Side-chain swaps in a minibinder against a DUF1508 protein

The target is a DUF1508 domain-containing protein from Flavobacterium.

Target sequence: MGKFVTTKKPCGKYQVILKSKAGNILLLSSEYTAKISCKKTIELLRIYSQDADKYQKKTTVDWEFYFYLKSKNGQTIGTSPKYLSTFSREQVIERIKKTAPLADVEDLS

Starting binder sequence: NNSEDRFMIEIASEGIEITEKMIAKVAKKMEEVGDDNDDLWWLSVKLYDVLGFLQGLKRKYERRIRRNQ

Folding the sequences together gives this model.
């Protein structure tokens, strides 16, 4: 089962990372000054990961593919790594949909 | 010079062929085991990224040859 991992960055801000069962990074949250914001963001990620309309797909000028996951208010709650294939991006989106609803929470902060 | 650029195109083309064969093998195995093997799934993600990289590399050097003519 995948995990939401809460970490504290060197800058002192907190971030949530959604990881696959084997530990691969699927999605990174925004950075927050308060850890309670990470807890709320996890619940938003579980909800909005299920809505295809909340995935905003992007392509860079260098043909890198990624996406944002949006909340109801249009706020970005997650950003994907960059991929070199649209199929790779789509595979990760489908894995997030399967993983996020029931992923456990690990607090490494 | 065009000789080095043609080599890059040739090696990228060979890499594409090899990578596509690996993708086919992984895809077939994933149909048999489904989502139970996360490493196999991640390997599929990585192979498609390698394919994308090689295709981009090939396009880059094809454009270089056209501009030098």
């Amino acid at each position: 089962m995948g995990k939401f991992v809460t970490t504290k960055k060197p800058c002192g801000k907190y971030q949530v990372i959604l990881k696959s069962k084997a530990g691969n990074i699927l999605l990174l949250s925004s950075e927050y000054t308060a850890k309670i914001s990470c807890k709320k963001t996890i619940e938003l990620l579980r909800i909005y990961s299920q809505d295809a309309d909340k995935y905003q797909k992007k392509t860079t000028v260098d043909w890198e593919f990624y996406f944002y996951l949006k909340s109801k208010n249009g706020q970005t709650i997650g950003t994907s790594p960059k991929y070199l294939s649209t199929f790779s991006r789509e595979q990760v989106i489908e894995r997030i949909k399967k993983t996020a609803p029931l992923a456990d929470v690990e607090d490494l902060s | 010079n065009n000789s080095e650029d043609r080599f890059m195109i040739e090696i990228a083309s060979e890499g594409i062929e090899i990578t596509e064969k690996m993708i086919a093998k992984v895809a077939k195995k994933m149909e048999e085991v489904g989502d139970d093997n996360d490493d196999l799934w991640w390997l599929s993600v990585k192979l498609y990224d390698v394919l994308g990289f090689l295709q981009g590399l090939k396009r880059k050097y094809e454009r270089r040859i056209r501009r030098n003519q």

All structures and binding changes described here are computational predictions, not experimental observations.

What does Tyr48Lys + Gly52Leu do in the binder's second helix?

Result: The pair is expected to hurt, so the starting design stays. Binder Tyr48 originally rests against target Phe87, and binder Gly52 just grazes target Leu84. The variant cannot be placed on the target with confidence. Lysine may be a poor substitute for a ring beside Phe87, or leucine may crowd a spot that glycine leaves open, but the two effects cannot be separated.

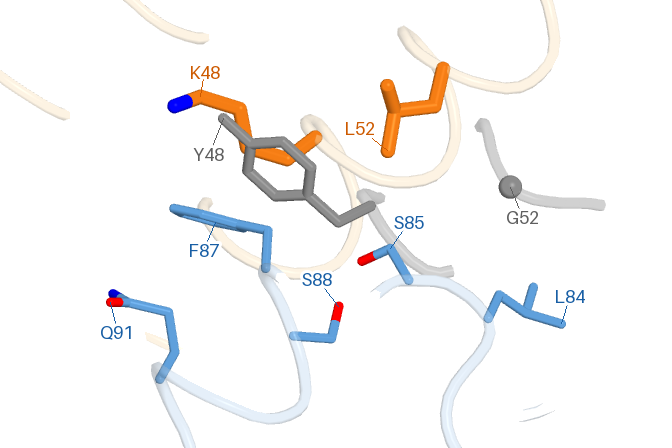
Tyr48Lys + Gly52Leu near target Leu84, Ser85, Phe87, Ser88 and Gln91, with old side chains in gray, new ones in orange and target residues in blue. Only one of the repeated predictions is pictured each time, with dashes for its possible hydrogen bonds; the discussion ignores those that don't recur across predictions.

What about Tyr48Trp on its own?

Result: This swap is predicted to be helpful, and the variant becomes the best design so far. Tryptophan keeps the contact with Phe87 on the target's helix, and binder Val45 gains packing against target Ser88. The larger ring system probably offers the phenylalanine more nonpolar surface than tyrosine does.

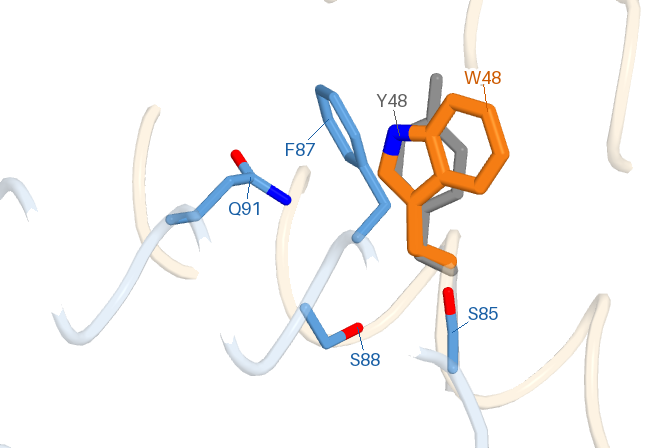
Tyr48Trp beside target Ser85, Phe87, Ser88 and Gln91.

With Trp48 in place, how does Glu31Lys + Asp49Asn fare?

Result: The combination is expected to help, and both swaps are carried forward. Position 31, in the binder's first helix, has no lasting target contact before or after. In the second helix, Asn49 does most of what the aspartate does: it lies against target Tyr83 and Leu84 and hydrogen-bonds to the Leu84 backbone and to Ser88. A hydrogen bond to the target's Ser85 backbone disappears, as does the packing of binder Val45 against Ser88. A neutral amide may be easier to bury here than a charged carboxylate, though neither swap can be credited alone.

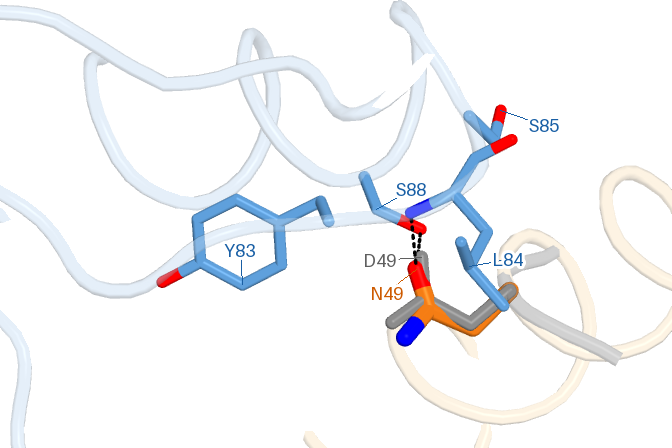
Asp49Asn with target Tyr83, Leu84, Ser85 and Ser88.

What happens with Ser44Ala + Phe53Leu, both in the binder's second helix?

Result: This variant is predicted to be very harmful and is set aside. In the best design so far, binder Ser44 hydrogen-bonds to target Gln91, and binder Phe53 leans on target Leu84. No reliable bound arrangement emerges after the swaps. Alanine lacks the hydroxyl for that bond and leucine offers less surface than a phenyl ring, so either loss, or both, could be responsible.

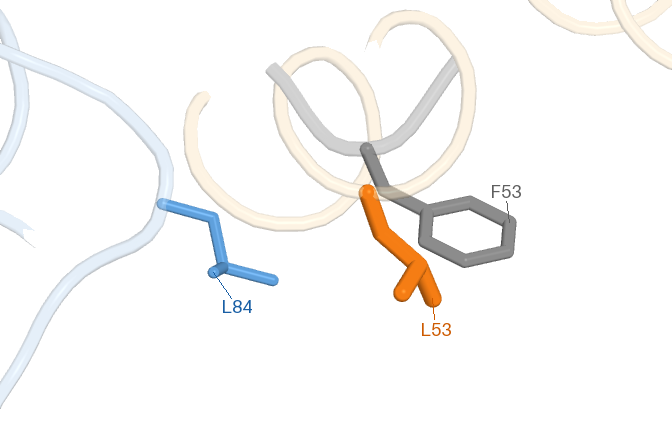
Phe53Leu next to target Leu84.

Does Glu14Arg, a charge reversal in the binder's first helix, make a difference?

Result: It is expected to help, and Arg14 is kept. Neither side chain makes steady contact with the target, and the one change at the interface is the loss of a salt bridge between binder Asp35 and target Arg95. The contacts do not explain the gain.

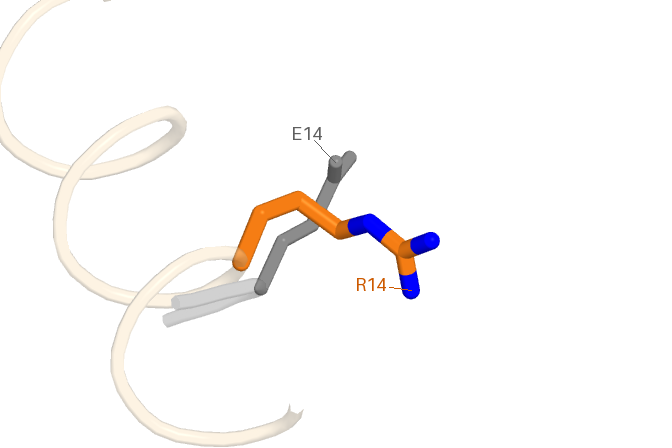
Glu14Arg, with no target residue close enough to be drawn.

How does the design respond to Val45Gln + Asn49Leu?

Result: These swaps are expected to hurt badly, and neither is kept. Binder Val45 sits against target Ser88 and Gln91, with its backbone hydrogen-bonded to Ser88, while binder Asn49 bonds to both Ser88 and the Leu84 backbone. The variant's position on the target is uncertain. Leucine cannot make the amide's hydrogen bonds, and glutamine puts a longer, polar chain where a compact one fits. Either could disturb the middle of the interface.

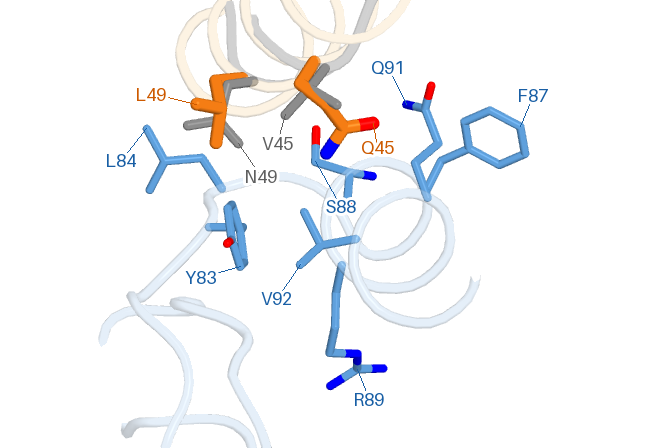
Val45Gln + Asn49Leu laid onto the earlier design's pose, with target residues including Tyr83, Leu84, Ser88, Gln91 and Val92.

And Val45Ser + Phe53Ile?

Result: The pair is predicted to be very harmful, leaving the best design so far unchanged. Where binder Val45 meets target Ser88 and Gln91 and binder Phe53 covers target Leu84 beforehand, the variant has no dependable fit. Serine is small but gives up valine's nonpolar surface, and isoleucine replaces a flat ring with a branched chain. Both variants that alter Phe53 fare very poorly, which hints that the ring matters, but each carries another swap.

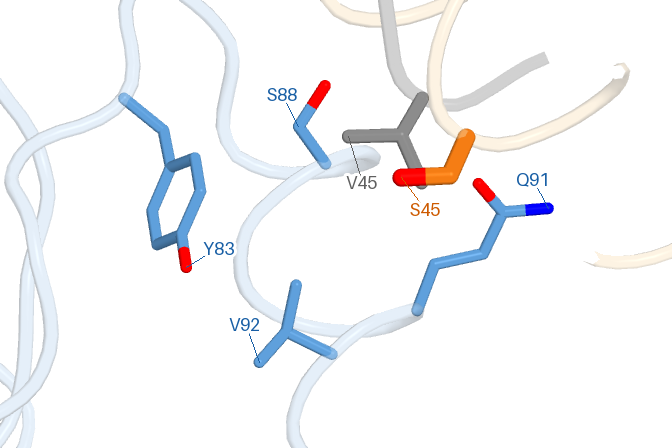
Val45Ser among target Tyr83, Ser88, Gln91 and Val92.

What comes of exchanging one aromatic residue for another with Trp41Phe?

Result: The swap is expected to hurt, so Trp41 stays. From the binder's second helix, tryptophan reaches Leu26 on a target strand as well as Val92 and Arg95 on the target's helix. Phenylalanine touches Gln91 and Arg95 but loses Leu26 and Val92. Binder Trp42 picks up contacts with target Ser20 and Leu26, evidently without making up the difference. The larger ring seems necessary to span the hydrophobic patch between strand and helix.

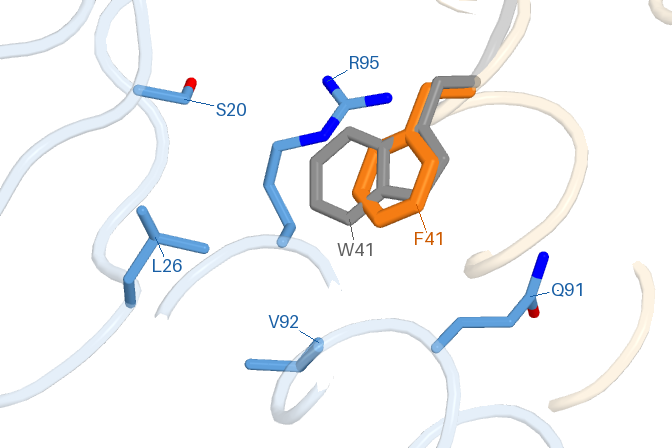
Trp41Phe with target Ser20, Leu26, Gln91, Val92 and Arg95.

What is the effect of Ser3His + Gly56His?

Result: This variant is predicted to be helpful and becomes the best design so far. Position 3, in the binder's first helix, has no steady target contact with either residue. In the second helix, Gly56 has none either, but His56 rests against Trp63 in a target loop. That new meeting of rings is a plausible source of the gain, and replacing glycine may also steady the helix, although this variant does not separate the two swaps.

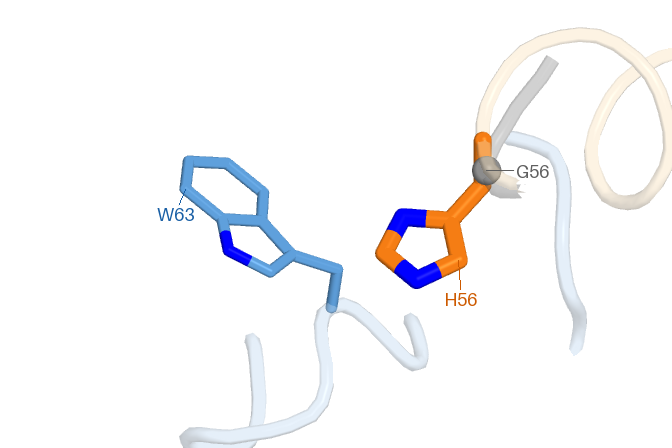
Gly56His beside target Trp63.

What does Asn49Arg do?

Result: It is expected to hurt greatly, and Asn49 is retained. The asparagine nestles against target Tyr83 and Leu84 while hydrogen-bonding to the Leu84 backbone and Ser88. With arginine, no trustworthy complex is predicted. A long, positively charged chain probably cannot fit where a short one meets these partners at close range.

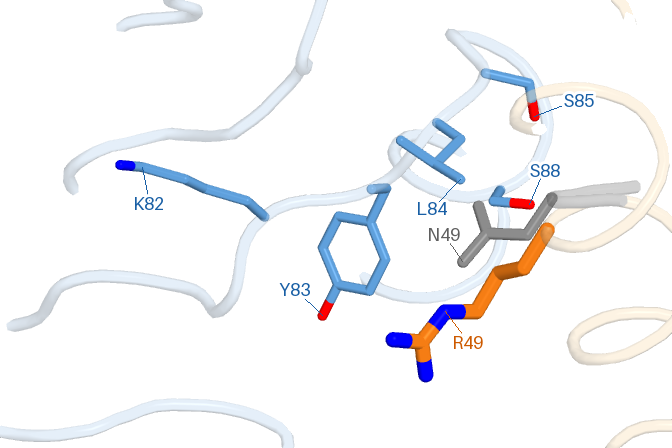
Asn49Arg near target Lys82, Tyr83, Leu84, Ser85 and Ser88.

How does Trp42His, in the binder's second helix, compare?

Result: The swap is predicted to be harmful and is dropped. Tryptophan lies against Asn24 in a target loop, and histidine keeps that contact while adding a hydrogen bond to the same residue. The broad surface of tryptophan may be worth more than the added bond, since a polar group must give up bonds to water to make one across an interface.

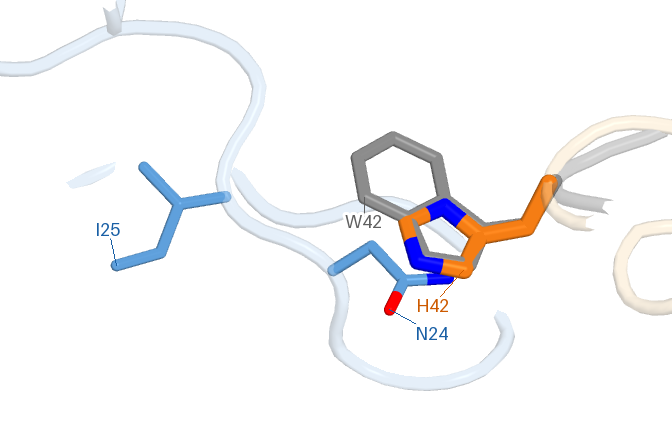
Trp42His with target Asn24 and Ile25.

Does lengthening an acidic side chain with Asp39Glu matter?

Result: The change is predicted to be harmless but no real improvement, so Asp39 stays. From the binder's second helix, either residue only brushes target Ala22. With the same charge and so little contact, the extra length presumably has nothing to act on.

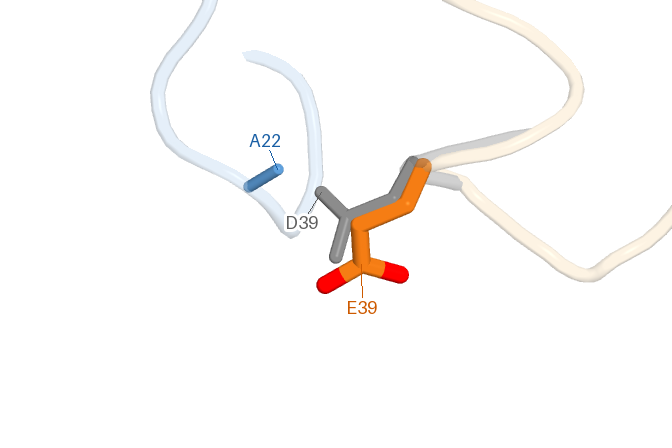
Asp39Glu near target Ala22.

What about Asp39Phe + Gly52Ile?

Result: Together they are expected to hurt severely, and both are discarded. Binder Asp39 skims target Ala22, and binder Gly52 skims target Leu84 and Ser85, whereas the variant finds no convincing placement. Light contact at a glycine can mean that there is no room for a side chain. That reading also fits the earlier variant containing Gly52Leu, but position 52 is changed alone in neither, and Phe39 may contribute here.

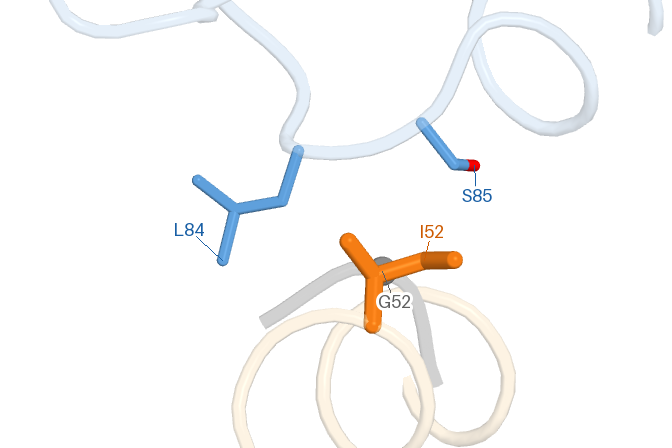
Gly52Ile beside target Leu84 and Ser85.

What follows from Asp38Leu, near the start of the binder's second helix?

Result: This swap is predicted to be harmless, with no clear gain, and Asp38 remains. The aspartate touches target Lys21 and Ala22, hydrogen-bonds to Ser20 and the Ala22 backbone, and forms a salt bridge with Arg95. Leucine gives up those polar bonds and simply lies against Lys21, Ala22 and Arg95. Nonpolar packing, together with a lower cost of shedding water, may offset what is lost.

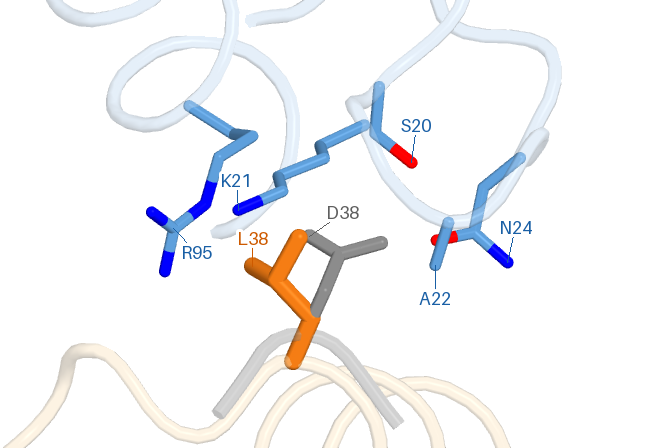
Asp38Leu among target Ser20, Lys21, Ala22, Asn24 and Arg95.

How does the binder take His56Thr?

Result: The swap is expected to make little difference, and His56 is kept. Histidine sits against target Trp63, which threonine hardly reaches. This suggests that the ring contact is not essential. The earlier gain from Ser3His + Gly56His may owe more to removing a glycine from the helix, or to His3.

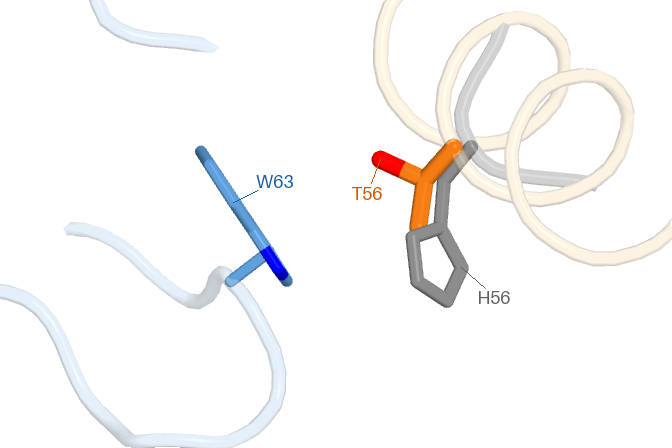
His56Thr next to target Trp63.

What does Val45Arg do on its own?

Result: It is predicted to be very harmful, so Val45 stays. Valine fits against target Gln91 while its backbone hydrogen-bonds to target Ser88, and the arginine variant has no well-defined position on the target. The binder and target helices come close here, probably too close for a long, charged side chain.

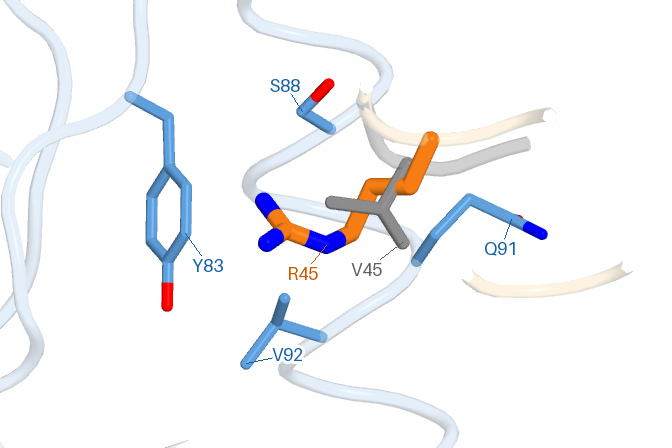
Val45Arg with target Tyr83, Ser88, Gln91 and Val92.

The best design overall carries Ser3His + Glu14Arg + Glu31Lys + Tyr48Trp + Asp49Asn + Gly56His. It is predicted to be a far better binder than the starting design, and its interface is modelled with confidence.

Final binder sequence: NNHEDRFMIEIASRGIEITEKMIAKVAKKMKEVGDDNDDLWWLSVKLWNVLGFLQHLKRKYERRIRRNQ

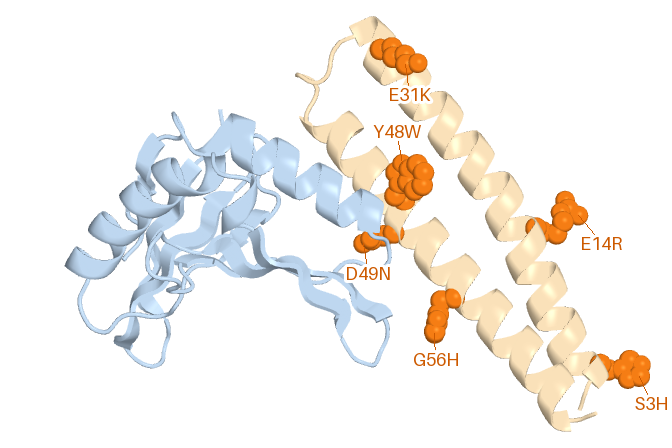
The whole final complex, with the target in pale blue, the binder in pale orange and the side chains that differ from the start as orange spheres.

What does this target want from a binder?

The predictions favor an interface carried by the binder's second helix, with large aromatic residues around a center of short side chains. Tryptophan is preferred to phenylalanine at binder position 41, against target Leu26, Val92 and Arg95. It is also preferred to histidine at 42, against target Asn24, and to tyrosine at 48, against target Phe87. In the center, the predictions favor compact valine at 45 and a short hydrogen-bonding residue at 49, asparagine in the best design, facing the target's Ser88 and Leu84 backbone. Arginine at either position is strongly disfavored.

On the weaker evidence of paired swaps, the predictions also favor keeping binder Ser44 and Phe53 and avoiding bulk at Gly52. The edges look more forgiving: binder position 38 accepts aspartate or leucine, 39 either acidic residue, and 56 histidine or threonine. Binder Asp35 forms a salt bridge with target Lys98, but its importance is untested. Away from the interface, arginine is favored over glutamate at binder position 14, for reasons the contacts do not reveal.